The starting design is a 64-residue minibinder with two helices, modelled against a bacterial DNA-binding transcriptional regulator of the MarR family.

Target sequence: MPPSDNDRERPDDDASLDEATAGGEPVLDLASRLTRDHHQSLKLWLRMLSCTVKIETEIRTRLRATFGITLPRFDLMAQLERYPQGLRMGELSKRMMVTGGNITGITDQLEQEKLVVRVPDPKDGRAYSVKLTAEGRRAFTEMAEVHEGWIAELLQDMSGADKGQLIELLSQMKRHLYAADRSADRNTDEK

Starting binder sequence: MRTFTFEDFLLYQATYRQIYAQWAVVEYEIDNGKPSAEDEAYADALLKENAELYDIFEAQDRAQ

This is the structural model for those sequences.
Amino acid sequence: MPPSDNDRERPDDDASLDEATAGGEPVLDLASRLTRDHHQSLKLWLRMLSCTVKIETEIRTRLRATFGITLPRFDLMAQLERYPQGLRMGELSKRMMVTGGNITGITDQLEQEKLVVRVPDPKDGRAYSVKLTAEGRRAFTEMAEVHEGWIAELLQDMSGADKGQLIELLSQMKRHLYAADRSADRNTDEK
Amino acid sequence: MRTFTFEDFLLYQATYRQIYAQWAVVEYEIDNGKPSAEDEAYADALLKENAELYDIFEAQDRAQ
Repeated sequence: MPPSDNDRERPDDDASLDEATAGGEPVLDLASRLTRDHHQSLKLWLRMLSCTVKIETEIRTRLRATFGITLPRFDLMAQLERYPQGLRMGELSKRMMVTGGNITGITDQLEQEKLVVRVPDPKDGRAYSVKLTAEGRRAFTEMAEVHEGWIAELLQDMSGADKGQLIELLSQMKRHLYAADRSADRNTDEK
Repeated sequence: MRTFTFEDFLLYQATYRQIYAQWAVVEYEIDNGKPSAEDEAYADALLKENAELYDIFEAQDRAQ
């Protein structure tokens, strides 16, 4: 017997749901209870999540296809570009939110390719720092320019006016999220 | 057409987070010279699941 006949019409365990409606609003599936405002909030959130995943998928795929690298490798080089004096492995790990093994693997690959060097840390001779070589900086600059072009391409079908409007709305949302946190703290303090 | 439910919304969020976790696994493997086609396929499967859930949501949204 195929299960295409849906068994949700199993029966009398729903009696508690019917009893729950006796003194108030019916117990409904959340989708059937959504007001226009609730529905829009969930739609907005879902669309933001979907856009984020799509953009991140494209960036990860294109880094692999074009340069043969992962996003963490690109990001690690970005950190080193901003700190020409170098960063200690512990500092890189904090910034990258990755395990020491992952950072070590990326650093080993970059050193083998002569894009970074390990140097003794001037402040602690038992530690070392990692910094970009001149070639590593040149390689990162090329990848960063291409990456910028990918972002522009992914968003090119939105008009400049629509992008501007979306930017303004996202800025307003961020302010509202921040203000709600302050209002909650203020109410607690004012008790 | 099936209805997009609150359980589907929760599943979308959970799968969204699992996609990022699985990317970290895949990228760790690549960066340590041990890529896994199985783990990459799992990331693709998670992306496909989320895309299918989103399509149900979008179809329902357009009908309203």

The binder's first helix lies along a helical stretch of the target, setting Phe9, Tyr12, Tyr16, Tyr20 and Trp23 against a surface running from target Leu42 to Arg60. Its second helix brings Tyr54, Phe57 and Asp61 to the region of target Lys43 and Arg47. All structures and outcomes here are computed, and none has been confirmed by experiment.

Each step makes one or more replacements in the baseline, the best design so far.

## Step 1: W23Y

Binder Trp23 rests against target Glu56, Thr57 and Arg60. Compared with the baseline, W23Y is predicted to bind more weakly. The variant has no reliable placement on the target. Tyrosine's smaller ring may cover this patch less well than the broad indole.

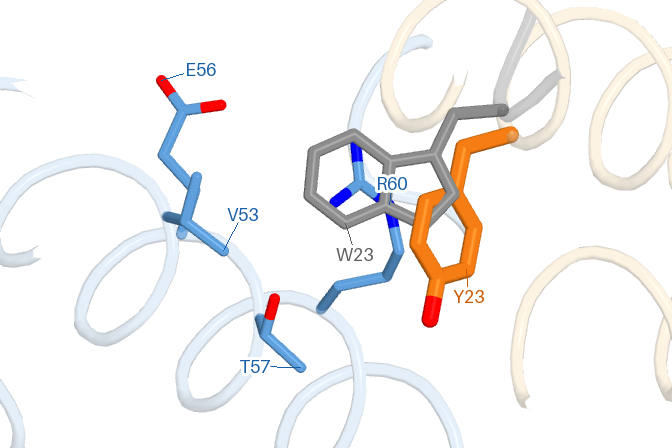
W23Y near target Glu56, Thr57 and Arg60, with the old side chain gray, the new one orange and target residues blue. The close-ups each come from a single predicted structure, whose polar contacts are dashed; the discussion ignores those that don't recur across predictions.

## Step 2: Y28L

Binder Tyr28 lies against Asn102 in a target loop. With Y28L in place, the modelled binder plausibly binds worse. Its position becomes uncertain, perhaps because leucine suits this polar neighbour less well than a long, flat tyrosine does.

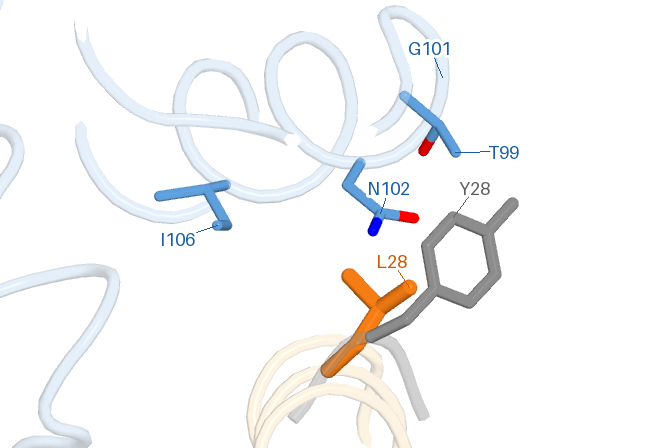
Y28L near target Thr99, Asn102 and Ile106.

## Step 3: F4Y/Y28P/D31L

Binder Phe4 touches target Leu46, and Tyr28 touches target Asn102. Binder Asp31 meets target Ile106 and hydrogen-bonds to Thr70 and, through a backbone contact, Gln109. By the model's reckoning, F4Y/Y28P/D31L is a weaker binder than the baseline. No dependable pose emerges. Proline may distort the helix, and leucine cannot make side-chain hydrogen bonds, but the effects cannot be separated.

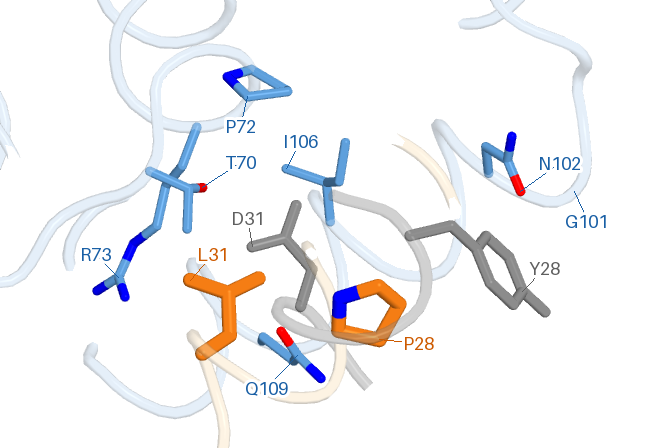
D31L and Y28P near target Thr70, Asn102, Ile106 and Gln109.

## Step 4: E27D/L47M/F57L

Binder Glu27 forms a salt bridge with target Arg60 and touches Thr70 and Pro72. Binder Leu47 grazes target Val53 and Thr57, while Phe57 covers target Lys43, Leu46 and Arg47. E27D/L47M/F57L appears detrimental to predicted binding. The complex is too uncertain to read, though losing the ring at position 57 is one possible cause.

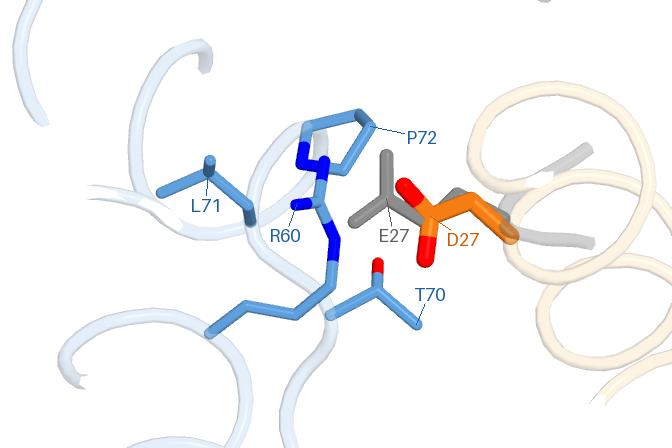
E27D near target Arg60, Thr70 and Pro72.

## Step 5: F4W/E27P

Binder Phe4 contacts target Leu46, and Glu27 pairs with target Arg60. Predicted affinity falls after F4W/E27P, and the binder finds no convincing position. Proline removes the charge and a helical backbone hydrogen bond, making it a likely suspect, although the bulkier tryptophan may contribute.

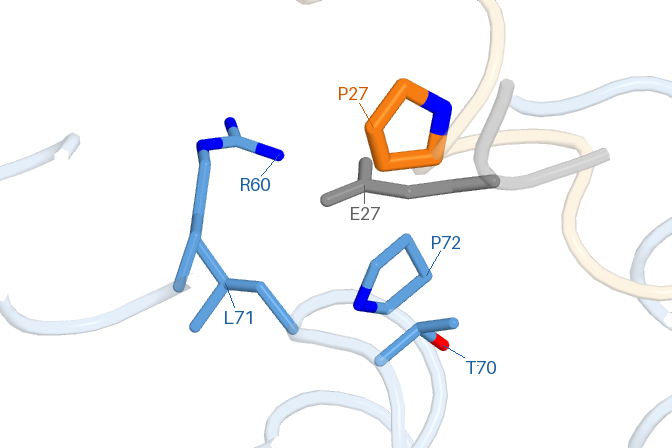
E27P, overlaid on the earlier pose, near target Arg60, Thr70 and Pro72.

## Step 6: Y20S/E40G/D61M

Binder Tyr20 leans on target Glu56. Binder Glu40 forms a salt bridge with target Arg64, and Asp61 does so with target Lys43 and Arg47. Against the baseline, Y20S/E40G/D61M is expected to bind more weakly. Its pose is unresolved. Removing an aromatic ring and the acidic partners of these basic residues could each be costly.

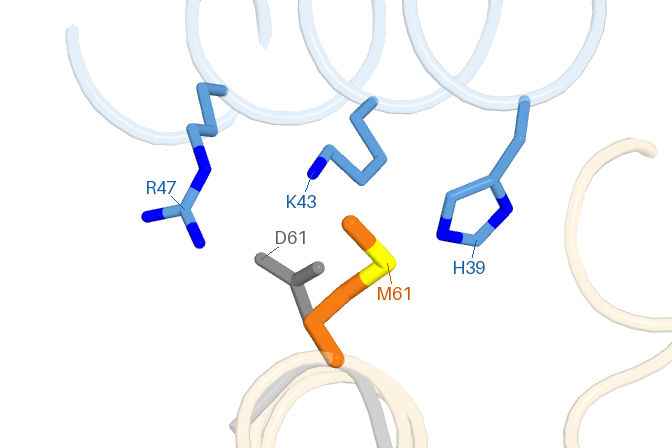
D61M, overlaid on the earlier pose, near target His39, Lys43 and Arg47.

## Step 7: E27D/N50F

Binder Glu27 pairs with target Arg60, whereas Asn50 has no consistent target contact. With E27D/N50F in place, the binder is predicted to bind better, and this becomes the baseline.

Asp27 keeps the salt bridge and the contacts with target Thr70 and Pro72. Phe50 settles against target Leu49, Ser50 and Val53, while binder Tyr54 loses its hydrogen bond to target Arg47. Covering a largely nonpolar patch with a ring probably explains the gain, although N50F is not tested alone.

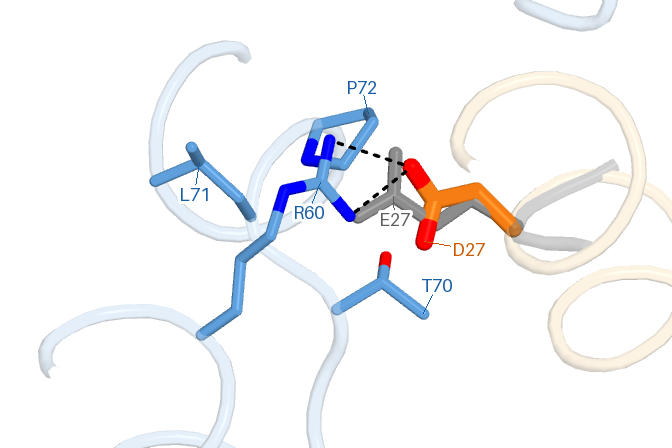
E27D beside target Arg60, Thr70 and Pro72.

## Step 8: F6I/Y16H/Y54M

In this baseline, binder Phe6 touches target Leu30 and Leu42, Tyr16 touches target Leu49 and Val53, and Tyr54 touches target Arg47 and Ser50. The model rates F6I/Y16H/Y54M a weaker binder.

Ile6 makes no lasting contact, His16 keeps only target Leu49, and Met54 shifts to target Leu46. Binder Asp31 regains its backbone hydrogen bond with target Gln109, but thinner coverage of the target helix may outweigh it.

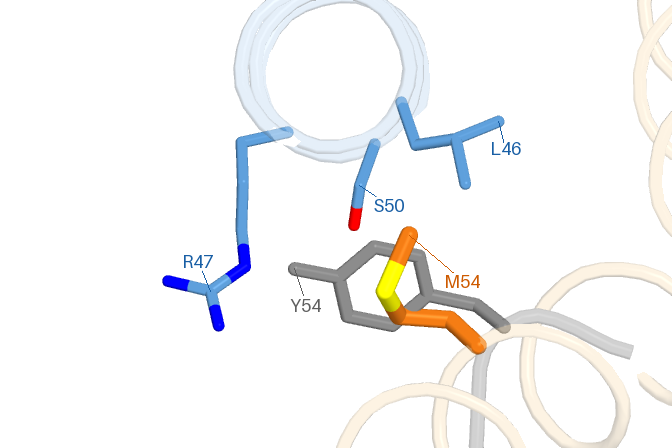
Y54M near target Leu46, Arg47 and Ser50.

## Step 9: A24R

Binder Ala24 has no regular partner on the target. A24R appears inconsequential for predicted binding, so the baseline stays. Arginine finds no stable partner either, which suggests this position has room but little to grip.

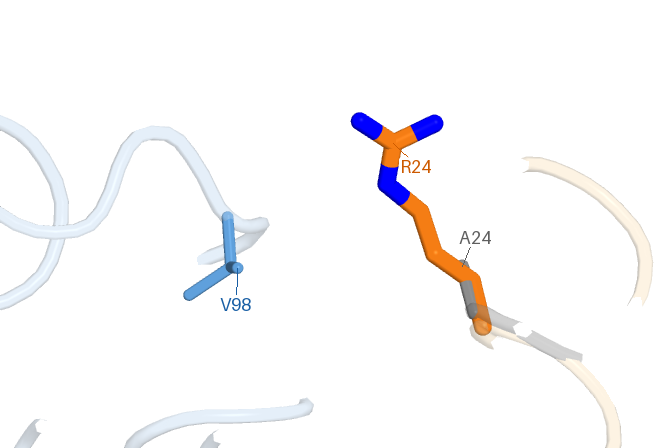
A24R near target Val98.

## Step 10: F6M/L47R/F50L

Binder Phe6 meets target Leu30 and Leu42, Leu47 brushes target Val53 and Thr57, and Phe50 spans target Leu49, Ser50 and Val53. Computed affinity drops sharply after F6M/L47R/F50L.

Met6 only skims target His38 and Leu42, Arg47 of the binder lies against target Thr57, and Leu50 retains only target Val53. Reduced coverage at position 50 is a plausible cause, as is bringing a charge near this patch.

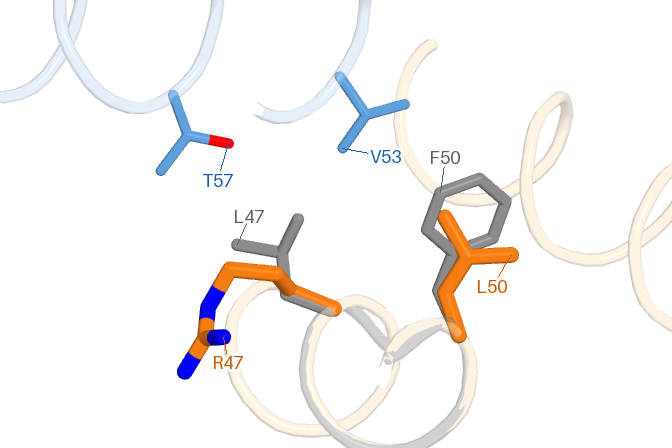
F50L and L47R near target Val53 and Thr57, with the old binder overlaid on the new pose.

## Step 11: I30E/E58Q

Binder Ile30 rests on target Arg64 and Thr70, and Glu58 now forms a salt bridge with target Arg47. Relative to the baseline, I30E/E58Q is predicted to bind more weakly.

Glu30 keeps both contacts and adds a salt bridge to target Arg64. Gln58 offers target Arg47 only a hydrogen bond, and binder Tyr20 loses one to target Glu56. The new ion pair apparently fails to repay these losses and the removal of a nonpolar side chain.

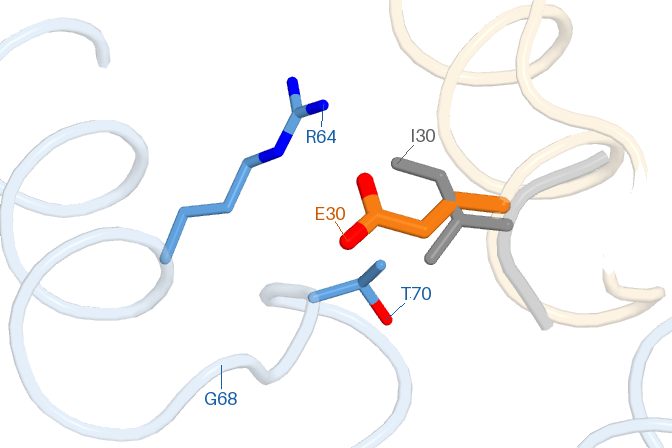
I30E near target Arg64 and Thr70.

## Step 12: I30P/F57W

Binder Ile30 contacts target Arg64 and Thr70, and Phe57 contacts target Lys43 and Leu46. With I30P/F57W in place, modelled binding is much worse, and no trustworthy pose remains. Proline could disrupt the first helix, or tryptophan could crowd its site; this step cannot distinguish them.

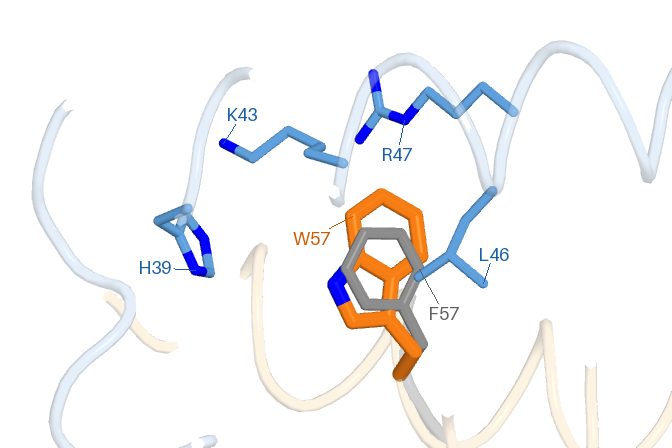
F57W, overlaid on the earlier pose, near target Lys43, Leu46 and Arg47.

## Step 13: F6E

Binder Phe6 sits against target Leu30 and Leu42. By the model's reckoning, F6E is a stronger binder, and it becomes the baseline.

Glu6 holds no persistent contact. Binder Tyr54 recovers its hydrogen bond to target Arg47, while Phe9 loses touch with target Trp45. These contacts do not clearly explain the gain, but they suggest the ring at position 6 is dispensable.

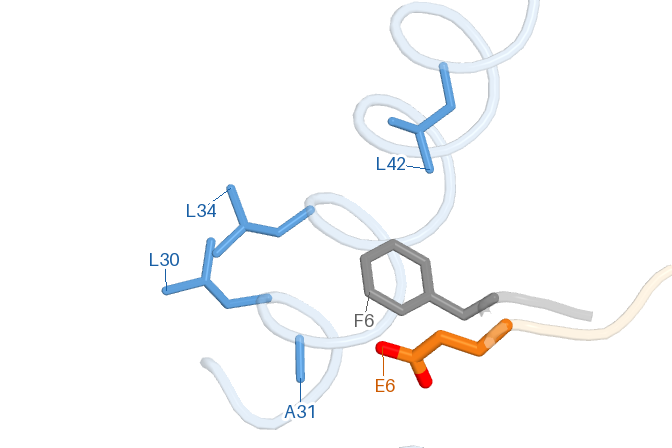
F6E near target Leu30, Leu34 and Leu42.

## Step 14: F57W

Binder Phe57 lies against target Lys43 and Leu46. F57W appears to leave predicted binding about the same and is not carried forward.

Trp57 also reaches target Arg47, but binder Tyr54 loses its hydrogen bond to that residue, so the changes may cancel. Because tryptophan is tolerated here, proline becomes the likelier cause of the loss in step 12, although the baselines differ.

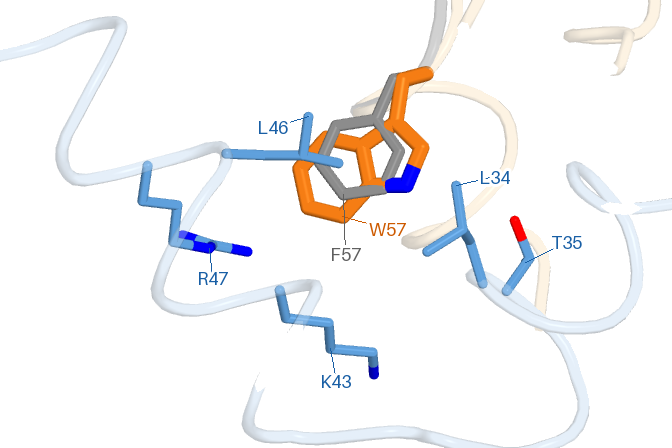
F57W near target Lys43, Leu46 and Arg47, with the old binder overlaid on the new pose.

## Step 15: E6D/A24R/E58D

Binder Glu6 and Ala24 lack consistent contacts, and Glu58 now only brushes target Arg47. Predicted affinity improves after E6D/A24R/E58D, and all three replacements enter the baseline.

Asp6 touches target Leu30, Arg24 grazes target Met97, Val98 and Thr99, and Asp58 forms a salt bridge with target Arg47. Since A24R alone changed little earlier, the aspartates are the likelier contributors, though neither is isolated.

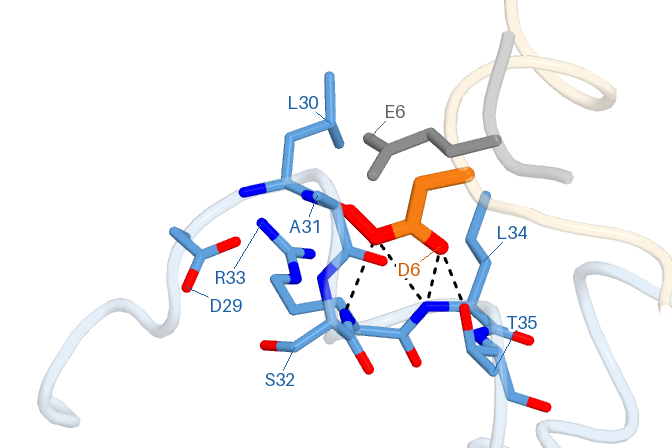
E6D near target Asp29, Leu30 and Ala31.

## Step 16: D6E/W23F

Binder Asp6 contacts target Leu30, and Trp23 spans target Glu56, Thr57 and Arg60. Against the baseline, D6E/W23F is expected to bind more weakly.

Glu6 loses its contact, Phe23 keeps only target Arg60, and binder Tyr12 loses a hydrogen bond to the backbone of target Ser50. Together with step 1, this suggests position 23 needs the larger ring, though D6E may share the cost.

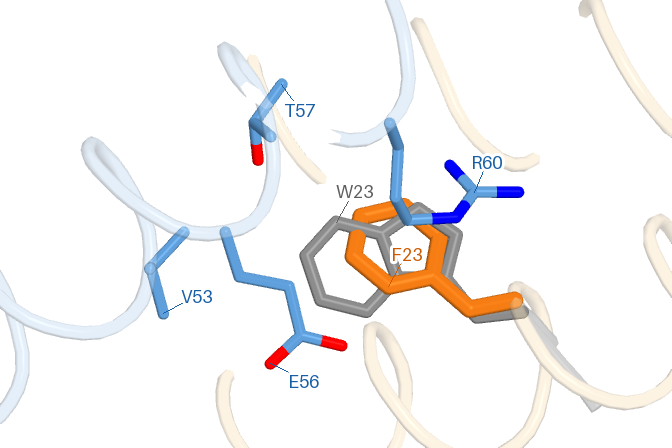
W23F near target Glu56, Thr57 and Arg60.

## Step 17: F9P

Binder Phe9 nestles against target Leu42 and Leu46. With F9P in place, predicted binding is far worse, and the binder cannot be placed reliably. Proline removes a large hydrophobic contact and may also disturb the helix.

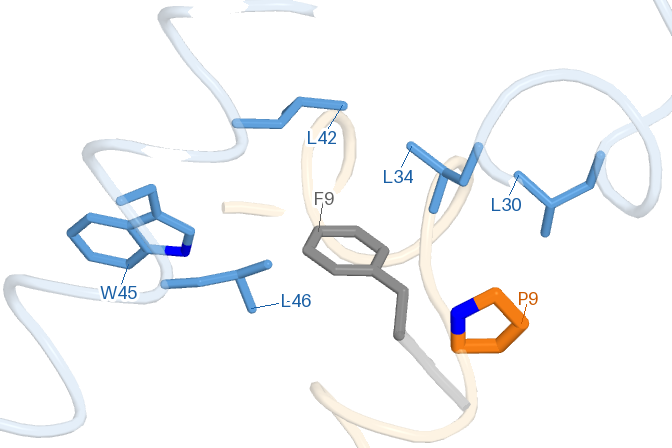
F9P, overlaid on the earlier pose, near target Leu42, Trp45 and Leu46.

## Step 18: L10I/Y12N/F50M

Binder Leu10 has no sustained target contact. Binder Tyr12 touches target Leu46 and Leu49 and hydrogen-bonds to the backbone of target Leu46 and Ser50, while Phe50 covers target Leu49, Ser50 and Val53. The model rates L10I/Y12N/F50M a far weaker binder and gives no credible pose. Removing two rings from the same stretch of target helix is the likely reason, with their shares unknown.

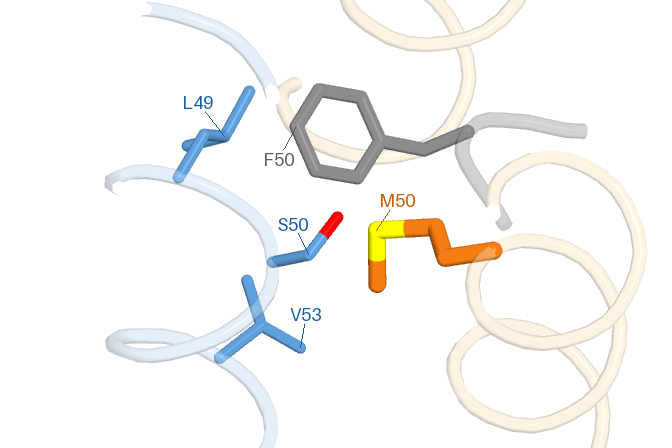
F50M near target Leu49, Ser50 and Val53.

## What the predictions favor

The best design is the baseline from step 15, carrying F6D/A24R/E27D/N50F/E58D relative to the start. It is predicted to bind far better than the starting design, with a confidently modelled interface.

Final binder sequence: MRTFTDEDFLLYQATYRQIYAQWRVVDYEIDNGKPSAEDEAYADALLKEFAELYDIFDAQDRAQ

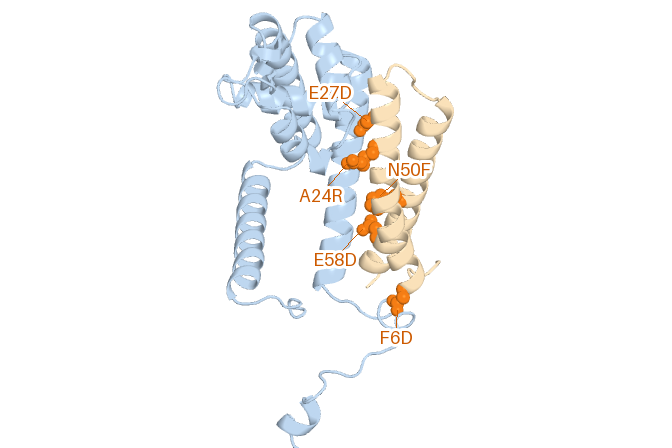
The final complex, with the target pale blue, the binder pale orange and side chains that differ from the start as orange spheres.

The predictions favor aromatic coverage of the target helix bearing Leu42, Leu46, Leu49 and Val53, supplied by binder Phe9, Tyr12, Tyr16, Phe50, Tyr54 and Phe57. Position 57 also accepts tryptophan. Further along, they favor tryptophan at binder position 23, against target Glu56, Thr57 and Arg60, and tyrosine at 28, against target Asn102.

Around this core, the favored design meets basic target residues with acids: binder Asp27 with Arg60, Glu40 with Arg64, Asp58 with Arg47, and Asp61 with Lys43 and Arg47. Binder position 6 also does well with an acid, while 30 is best left as isoleucine and 24 seems permissive. Many of these preferences rest on combined replacements and remain tentative.

The predictions argue against prolines in the first helix, smaller side chains in place of the core aromatics, and removing the acids that face the target's lysine and arginines.